# Shaping an antibody Fv against a Liebevirus RNA binding protein

The target, an RNA binding protein from Liebevirus: MTPAEALADAATTGSTATVIWSPDAPFPVAPRTGTIESLPGVPGGYLVRDLTRGTTFAFDAYDIADVIFE

The starting Fv, numbered sequentially along each chain: VH: EVQLVESGGDLVKPGGSLKLSCAASGFTFKLFDMSWVRQTPDKRLEWVATILEDPYRTYYPDTVKGRFTISRDNAKNTLYLQMSSLKSEDTAMYYCTRVDGPVRGSMGNFDYWGQGTSVTVSS VL: NIMMTQSPSSLAVSAGEKVTMNCKSSQSVLNSKLNINVLAWYQQKPGQSPKLLIYWASTRHSGVPDRFTGSGSGTDFTLTISSVQTEDLAVYYCHQGLSYDDSTFGGGTKLEIK

A model of the two together, with the target as the first chain:
Amino acid sequence: MTPAEALADAATTGSTATVIWSPDAPFPVAPRTGTIESLPGVPGGYLVRDLTRGTTFAFDAYDIADVIFE
Amino acid sequence: EVQLVESGGDLVKPGGSLKLSCAASGFTFKLFDMSWVRQTPDKRLEWVATILEDPYRTYYPDTVKGRFTISRDNAKNTLYLQMSSLKSEDTAMYYCTRVDGPVRGSMGNFDYWGQGTSVTVSS
Amino acid sequence: NIMMTQSPSSLAVSAGEKVTMNCKSSQSVLNSKLNINVLAWYQQKPGQSPKLLIYWASTRHSGVPDRFTGSGSGTDFTLTISSVQTEDLAVYYCHQGLSYDDSTFGGGTKLEIK
Repeated sequence: MTPAEALADAATTGSTATVIWSPDAPFPVAPRTGTIESLPGVPGGYLVRDLTRGTTFAFDAYDIADVIFE
Repeated sequence: EVQLVESGGDLVKPGGSLKLSCAASGFTFKLFDMSWVRQTPDKRLEWVATILEDPYRTYYPDTVKGRFTISRDNAKNTLYLQMSSLKSEDTAMYYCTRVDGPVRGSMGNFDYWGQGTSVTVSS
Repeated sequence: NIMMTQSPSSLAVSAGEKVTMNCKSSQSVLNSKLNINVLAWYQQKPGQSPKLLIYWASTRHSGVPDRFTGSGSGTDFTLTISSVQTEDLAVYYCHQGLSYDDSTFGGGTKLEIK
């Protein structure tokens, strides 16, 4: 399963996942763990509702290296 | 609850230096980007500096670049602002802020603010 | 730098009235890759620090009453208070944070209650 397919699956199932960022992402960020949602009308755009920070982060599927399911 | 407590504001002469501190509690400090924002006497808000959770990533507006240095000590949950070559236009209330709601490639917003520490630069 | 212009600079209304205030940016504040306007509204009550009300142009921050509504896109944004309460006496600032090295605030709109 590709990282993009795993994101789409997490958004559909509501599973808690950890998003690992690509080293090529334009701004490095620490991994985030939470529930994933698709951004409406933005193909490849997602939100993570970060359980550790209690905040939301919007990102693009091209920015990720891996998705780890709990 | 999230708390941010600034200290170190003082009266200084032009050309002087001052170091501000911000003690953070009620959240996992190392996981958040942090900023300083100042409010001048005319009540305008000006962003001053941002440090990412990666402490080597720092950003400044041109008005303070080269004079101010933001830093953090994650072991002490403390944010710092080292100010040098101070000018009268640096007179302001200085707020410590937490960055929230980030969107990839954008700074985001200041979701919690301290009460501020007052800096006056005057002859 | 993206300049933020707010209008009016001040207004006074009676409790229960609808209030609208405007924010205009000199350039788009849209994160075009994610289609998100990086535009926020802050409330500063007398003697207090600013408090986040709205982010991403229209999303309420936690605990913000639903009488506060953010709208707009591109360069033109609006904060609306549908039924002003006495505790809404404050200065309201808009803010853009589109890039890490350019974060700017509007000059503020002062709301007074008659």

All structures and binding effects described here are computed predictions, and none has been measured.

## The heavy-chain loops and CDR-L1

What do heavy-chain V103R and R104N do together in CDR-H3?

Result: The variant is predicted to bind more weakly. In the template, V103 only grazes the target, while R104 forms a salt bridge with target D63 and a backbone hydrogen bond with target A58. The variant cannot be placed reliably, so its contacts are unknown, and neither replacement can be blamed alone.

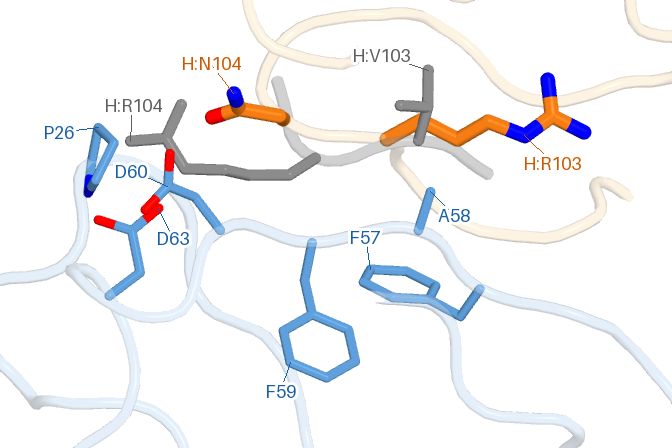
Heavy-chain V103R and R104N near target P26, A58 and D63, with old side chains gray, new ones orange and target residues blue. Only one of the repeated predictions is pictured each time, with dashes for its possible hydrogen bonds; a bond that most other predictions lack is treated as absent in the text.

How does the much bulkier heavy-chain G101F fare in the same loop?

Result: The modelled interface deteriorates. Both residues merely brush target T56, and heavy-chain P55 gains contact with target P28. The contacts do not explain the decline, though the loop may need glycine's flexibility.

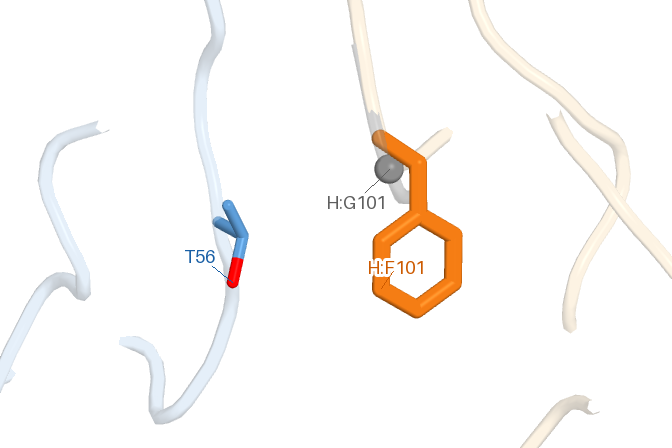
Heavy-chain G101F beside target T56.

What happens when heavy-chain R57M removes a charge from CDR-H2?

Result: Predicted binding is about the same, and arginine stays. Methionine keeps the contact with target F27 but loses target P28, while heavy-chain L52 settles against that F27. The charge appears dispensable.

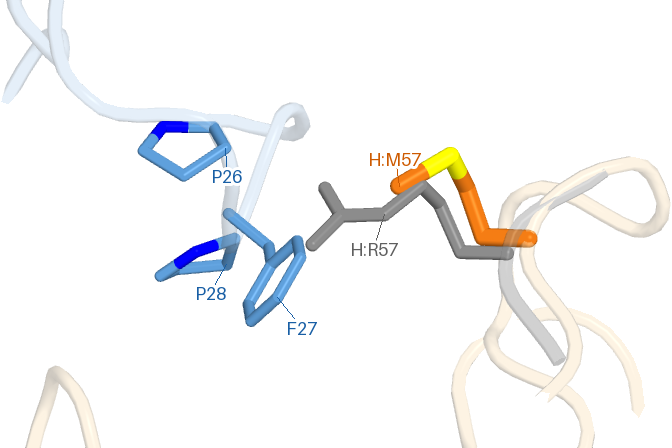
Heavy-chain R57M beside target P26, F27 and P28.

Does moving a side-chain branch, with light-chain L34I in CDR-L1, make a difference?

Result: The variant is less likely to bind, by the model. Leucine nestles against target L39, A58, F59 and D60, whereas isoleucine yields no dependable arrangement of the complex. Branching nearer the backbone may fit this patch poorly.

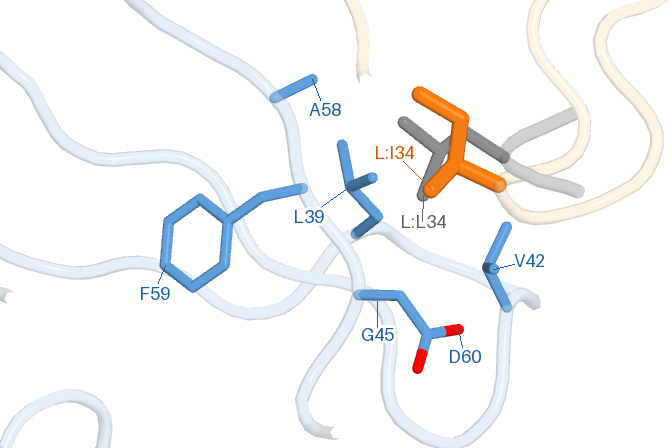
Light-chain L34I among target L39, A58, F59 and D60.

What does the polar replacement heavy-chain L31Q do in CDR-H1?

Result: A weaker binder is expected. Both side chains lie against target R53, but the hydrogen bond from this position's backbone to that arginine disappears. A side-chain replacement can thus disturb a bond made by the main chain.

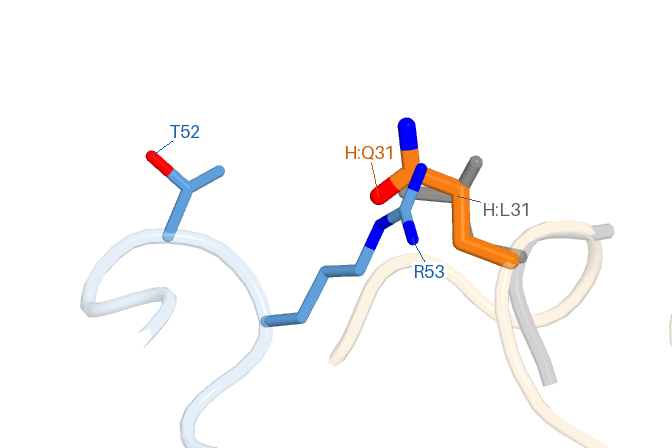
Heavy-chain L31Q beside target T52 and R53.

What follows from pairing heavy-chain P102S in CDR-H3 with light-chain N35K in CDR-L1?

Result: The modelled interface improves, and both replacements enter the template. Serine gives up proline's contact with target F57 but keeps the backbone bond to target A58. The longer lysine rests on target V42, which asparagine hardly reaches.

Elsewhere, heavy-chain L52 meets target F27, heavy-chain R104 bonds to the backbone of target P28, and heavy-chain D100 leaves target T55. This variant alone cannot divide the credit.

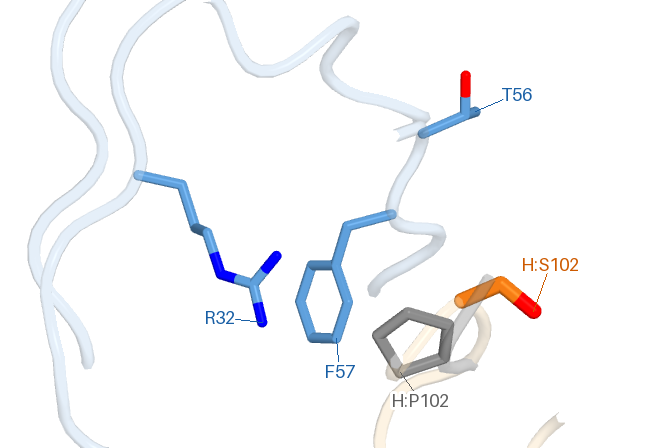
Heavy-chain P102S near target R32, T56 and F57.

How does heavy-chain L52Y, which adds a ring to CDR-H2, affect this template?

Result: It is predicted to bind more tightly, and Y52 is carried forward. The contacts do not explain why. Leucine touches target F27, while tyrosine has no lasting partner on the target. Heavy-chain R104 also loses contacts with target W21 and P28, and light-chain K33 loses a salt bridge to target D63.

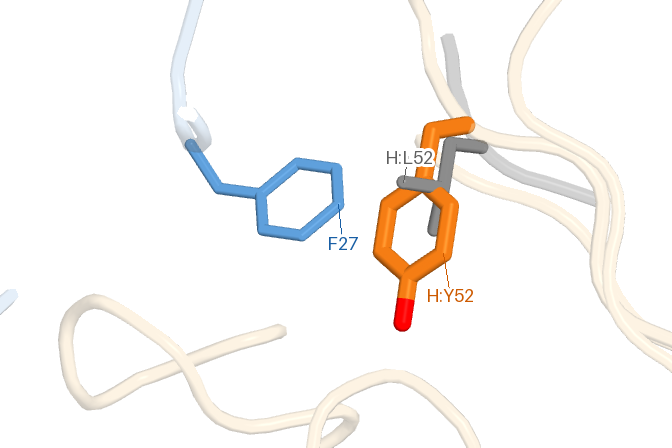
Heavy-chain L52Y near target F27.

## The target strand around A58 and the loop around F27

What do heavy-chain F32H in CDR-H1 and S102V in CDR-H3 do together?

Result: The variant is expected to be a weaker binder. Histidine stays against target R53 and bonds to its backbone, but lacks phenylalanine's contact with target T55. Valine adds contact with target F57 and a backbone bond to target T56. Either replacement could be responsible.

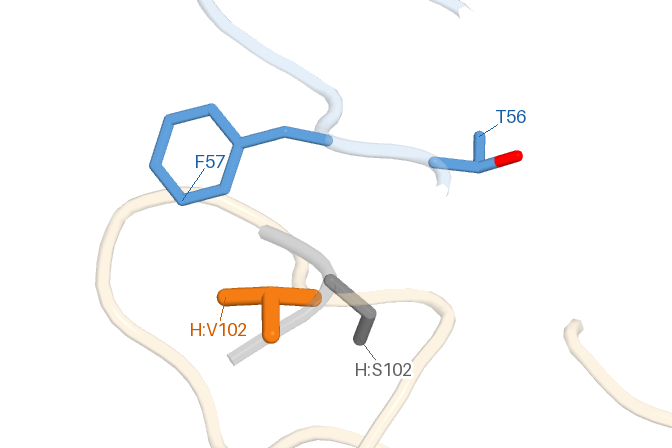
Heavy-chain S102V beside target T56 and F57.

What if heavy-chain Y52F and R104L make both positions more hydrophobic?

Result: The modelled interface deteriorates sharply. Neither ring at 52 holds steady contact with the target. Leucine at 104 touches target P26 and F57 but lacks arginine's salt bridge to target D63 and backbone bond to target A58. Light-chain L34 and K35 also lose target L39 and V42, respectively. These losses suggest trouble at 104, though its replacement is not tested alone.

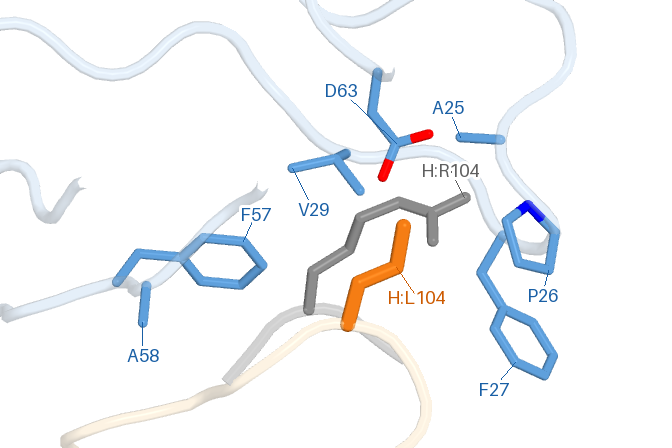
Heavy-chain R104L among target P26, F57, A58 and D63.

How does a large aromatic side chain fare in heavy-chain S102F?

Result: Much weaker binding is predicted. Phenylalanine keeps the backbone bond to target A58 and, like valine, adds a bond to target T56 and contact with target F57. These gains do not explain the drop, which may reflect strain from fitting a large ring into the loop.

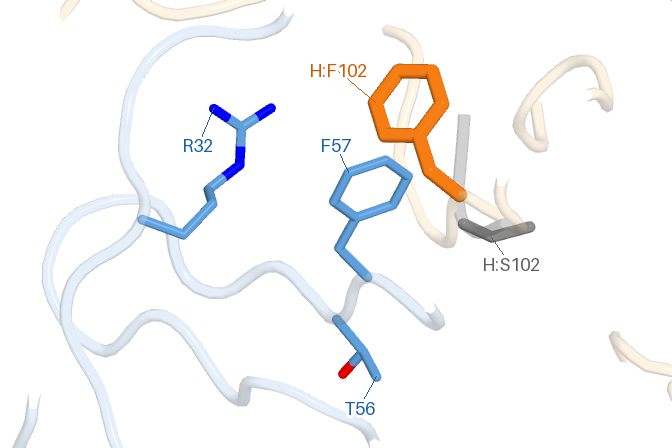
Heavy-chain S102F near target R32, T56 and F57.

What does light-chain Y100A, a shorter side chain in CDR-L3, change?

Result: By the model, binding becomes less likely. Tyrosine lies against target F27, which alanine scarcely reaches. The heavy chain gains polar contacts with target R32 and T56, but these apparently cannot make up for the lost aromatic packing.

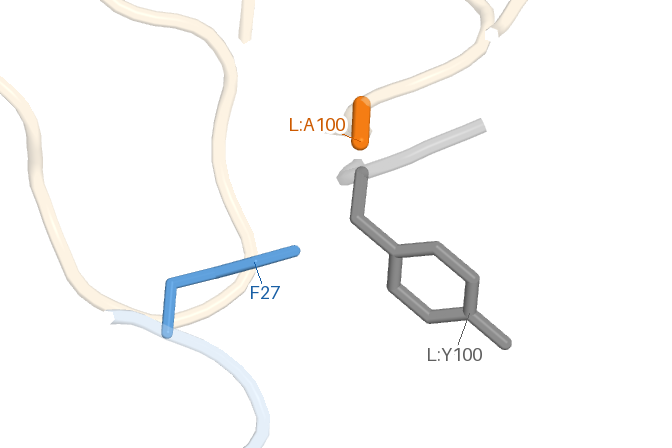
Light-chain Y100A beside target F27.

What happens when heavy-chain R104Y trades a charge for an aromatic ring?

Result: A stronger binder is expected, and Y104 joins the template. Tyrosine gives up the salt bridge to target D63 and contact with target A25, but still touches target F57, F59 and D63 and keeps the backbone bond to target A58. It also reaches target W21, P26, F27 and V29, and hydrogen bonds to the backbone of that F27.

A ring with a polar tip seems well suited to this largely hydrophobic pocket. Meanwhile, light-chain K33 takes up a salt bridge with target D63, so that charge still has a partner.

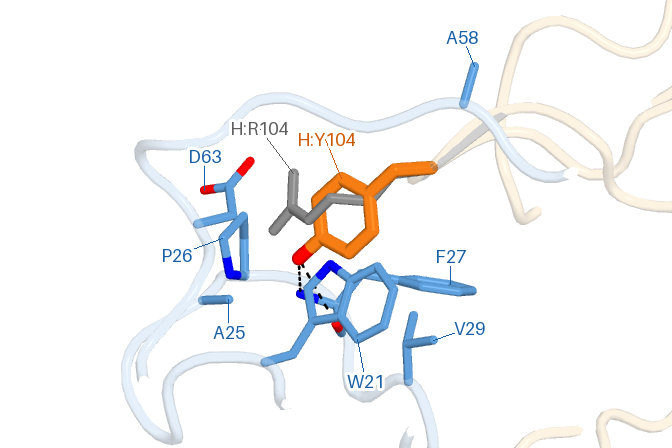
Heavy-chain R104Y among target W21, P26, F27, V29 and D63.

Does the extra methyl group of heavy-chain S102T matter?

Result: The modelled interface is about as good as before, and serine stays. Threonine keeps the backbone bond to target A58 and adds contact with target F57. Either small hydroxyl-bearing residue appears acceptable.

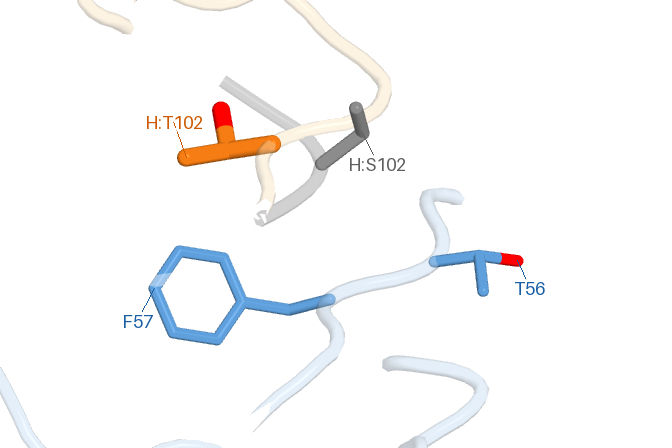
Heavy-chain S102T beside target T56 and F57.

## The CDR-L1 and CDR-H2 flanks

How does the larger light-chain L34F fare in CDR-L1?

Result: The variant is predicted to bind more weakly. Phenylalanine meets the same target residues as leucine, but heavy-chain F32 loses target T55 and light-chain W56 loses target A58. The ring may shift how the whole Fv sits.

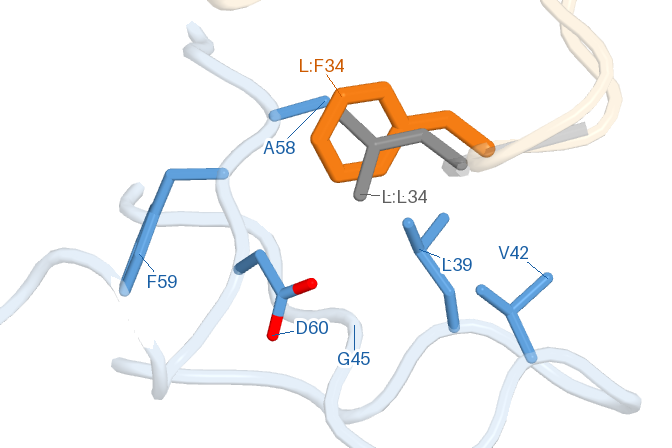
Light-chain L34F among target L39, A58, F59 and D60.

What is the effect of heavy-chain E53H in CDR-H2?

Result: The modelled interface deteriorates. Glutamate forms a salt bridge with target R53, whereas the mostly neutral histidine only skims target R32. New contacts from heavy-chain D54 and P55 to target A30 and P28 seem a poor exchange for the charge pair.

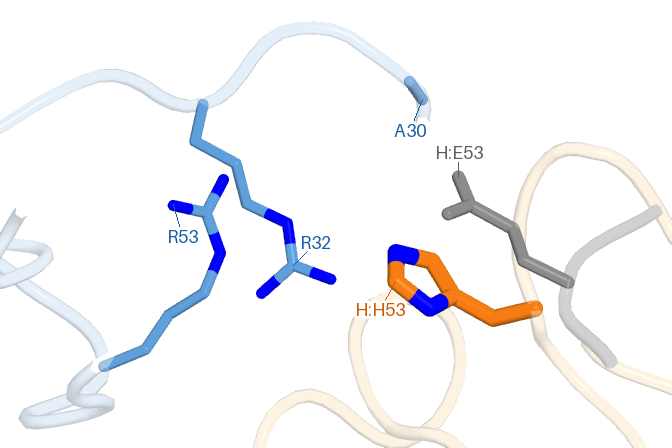
Heavy-chain E53H near target A30, R32 and R53.

What happens when light-chain L34K adds a positive charge to CDR-L1?

Result: The variant is far less likely to bind, by the model. Lysine forms a salt bridge with target D60 but loses leucine's contacts with target L39 and A58, and light-chain K33 loses its bridge to target D63. Taken with the isoleucine and phenylalanine variants, this suggests that both leucine's shape and its hydrophobicity matter.

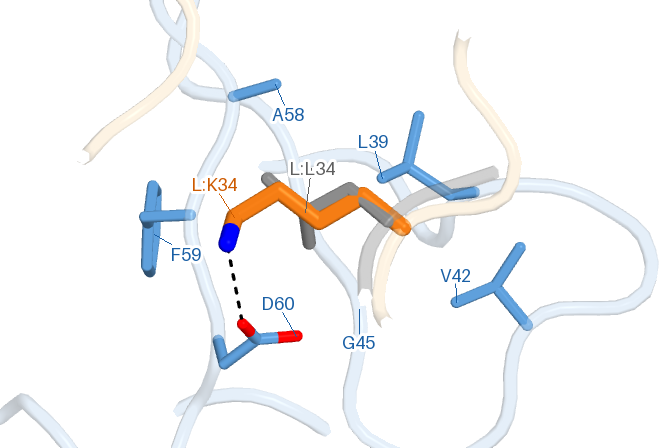
Light-chain L34K among target L39, A58, F59 and D60.

## The CDR-H3 loop

What do the aliphatic replacements heavy-chain Y104I and G105L do together?

Result: Weaker binding is predicted. Isoleucine keeps only target V29, F57 and the backbone bond to target A58, and light-chain K33 loses its bridge to target D63. Leucine at 105 covers target P26 and F27, where glycine offers little. The pair apparently cannot stand in for tyrosine, though their separate effects are unknown.

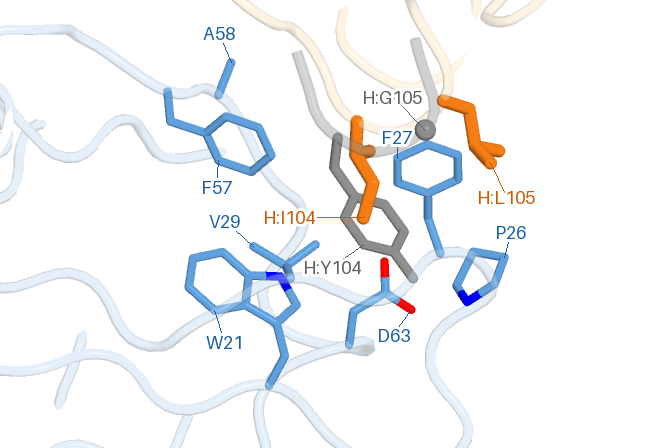
Heavy-chain Y104I and G105L among target W21, P26, F27, V29 and F57.

What does heavy-chain S102P, a return to the starting residue, do in this template?

Result: The variant is expected to be a weaker binder. The backbone bond to target A58 survives, but heavy-chain Y104 loses target P26, perhaps because proline constrains the loop. Since light-chain K35 remains, serine shows a predicted advantage of its own here.

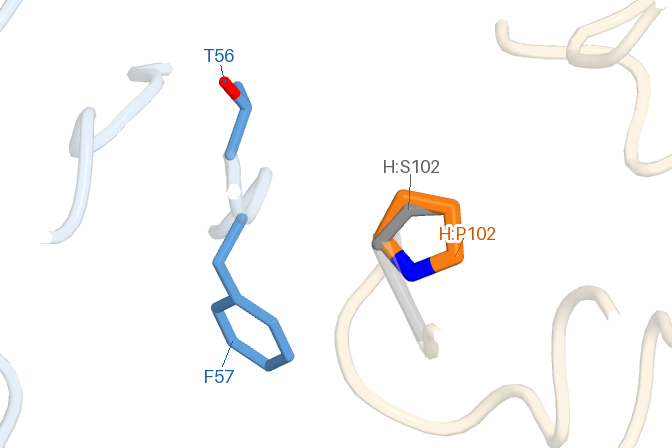
Heavy-chain S102P beside target T56 and F57.

## The whole interface

The best design carries heavy-chain L52Y, P102S and R104Y with light-chain N35K. Its interface is modelled with confidence, and it is predicted to bind far more tightly than the starting Fv.

Its sequence: VH: EVQLVESGGDLVKPGGSLKLSCAASGFTFKLFDMSWVRQTPDKRLEWVATIYEDPYRTYYPDTVKGRFTISRDNAKNTLYLQMSSLKSEDTAMYYCTRVDGSVYGSMGNFDYWGQGTSVTVSS VL: NIMMTQSPSSLAVSAGEKVTMNCKSSQSVLNSKLKINVLAWYQQKPGQSPKLLIYWASTRHSGVPDRFTGSGSGTDFTLTISSVQTEDLAVYYCHQGLSYDDSTFGGGTKLEIK

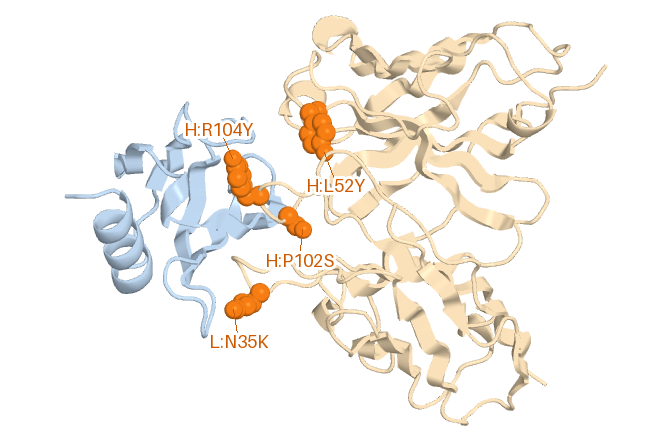
The whole final complex, with the target pale blue, the binder pale orange and side chains that differ from the start as orange spheres.

The predictions favor a CDR-H3 that pairs its backbone with target A58. They prefer glycine at heavy-chain 101, serine or threonine at 102, and tyrosine at 104 to fill the pocket lined by target W21, F27, F57 and F59.

Around that core, they favor heavy-chain L31 and an acidic E53 against target R53, where heavy-chain F32 also sits. Light-chain 34 does best with leucine against target L39 and F59, and light-chain 100 with an aromatic ring against target F27. Heavy-chain Y52 is favored for reasons the contacts do not reveal, while the separate value of light-chain K35 remains unknown.

The predictions argue against phenylalanine at heavy-chain 101 or 102, proline at 102, and isoleucine, phenylalanine or lysine at light-chain 34. Asparagine, leucine and isoleucine at heavy-chain 104 also fare poorly, though each is seen only alongside another replacement. On this target, an added contact is not enough to predict tighter binding, especially when it displaces existing packing or a salt bridge.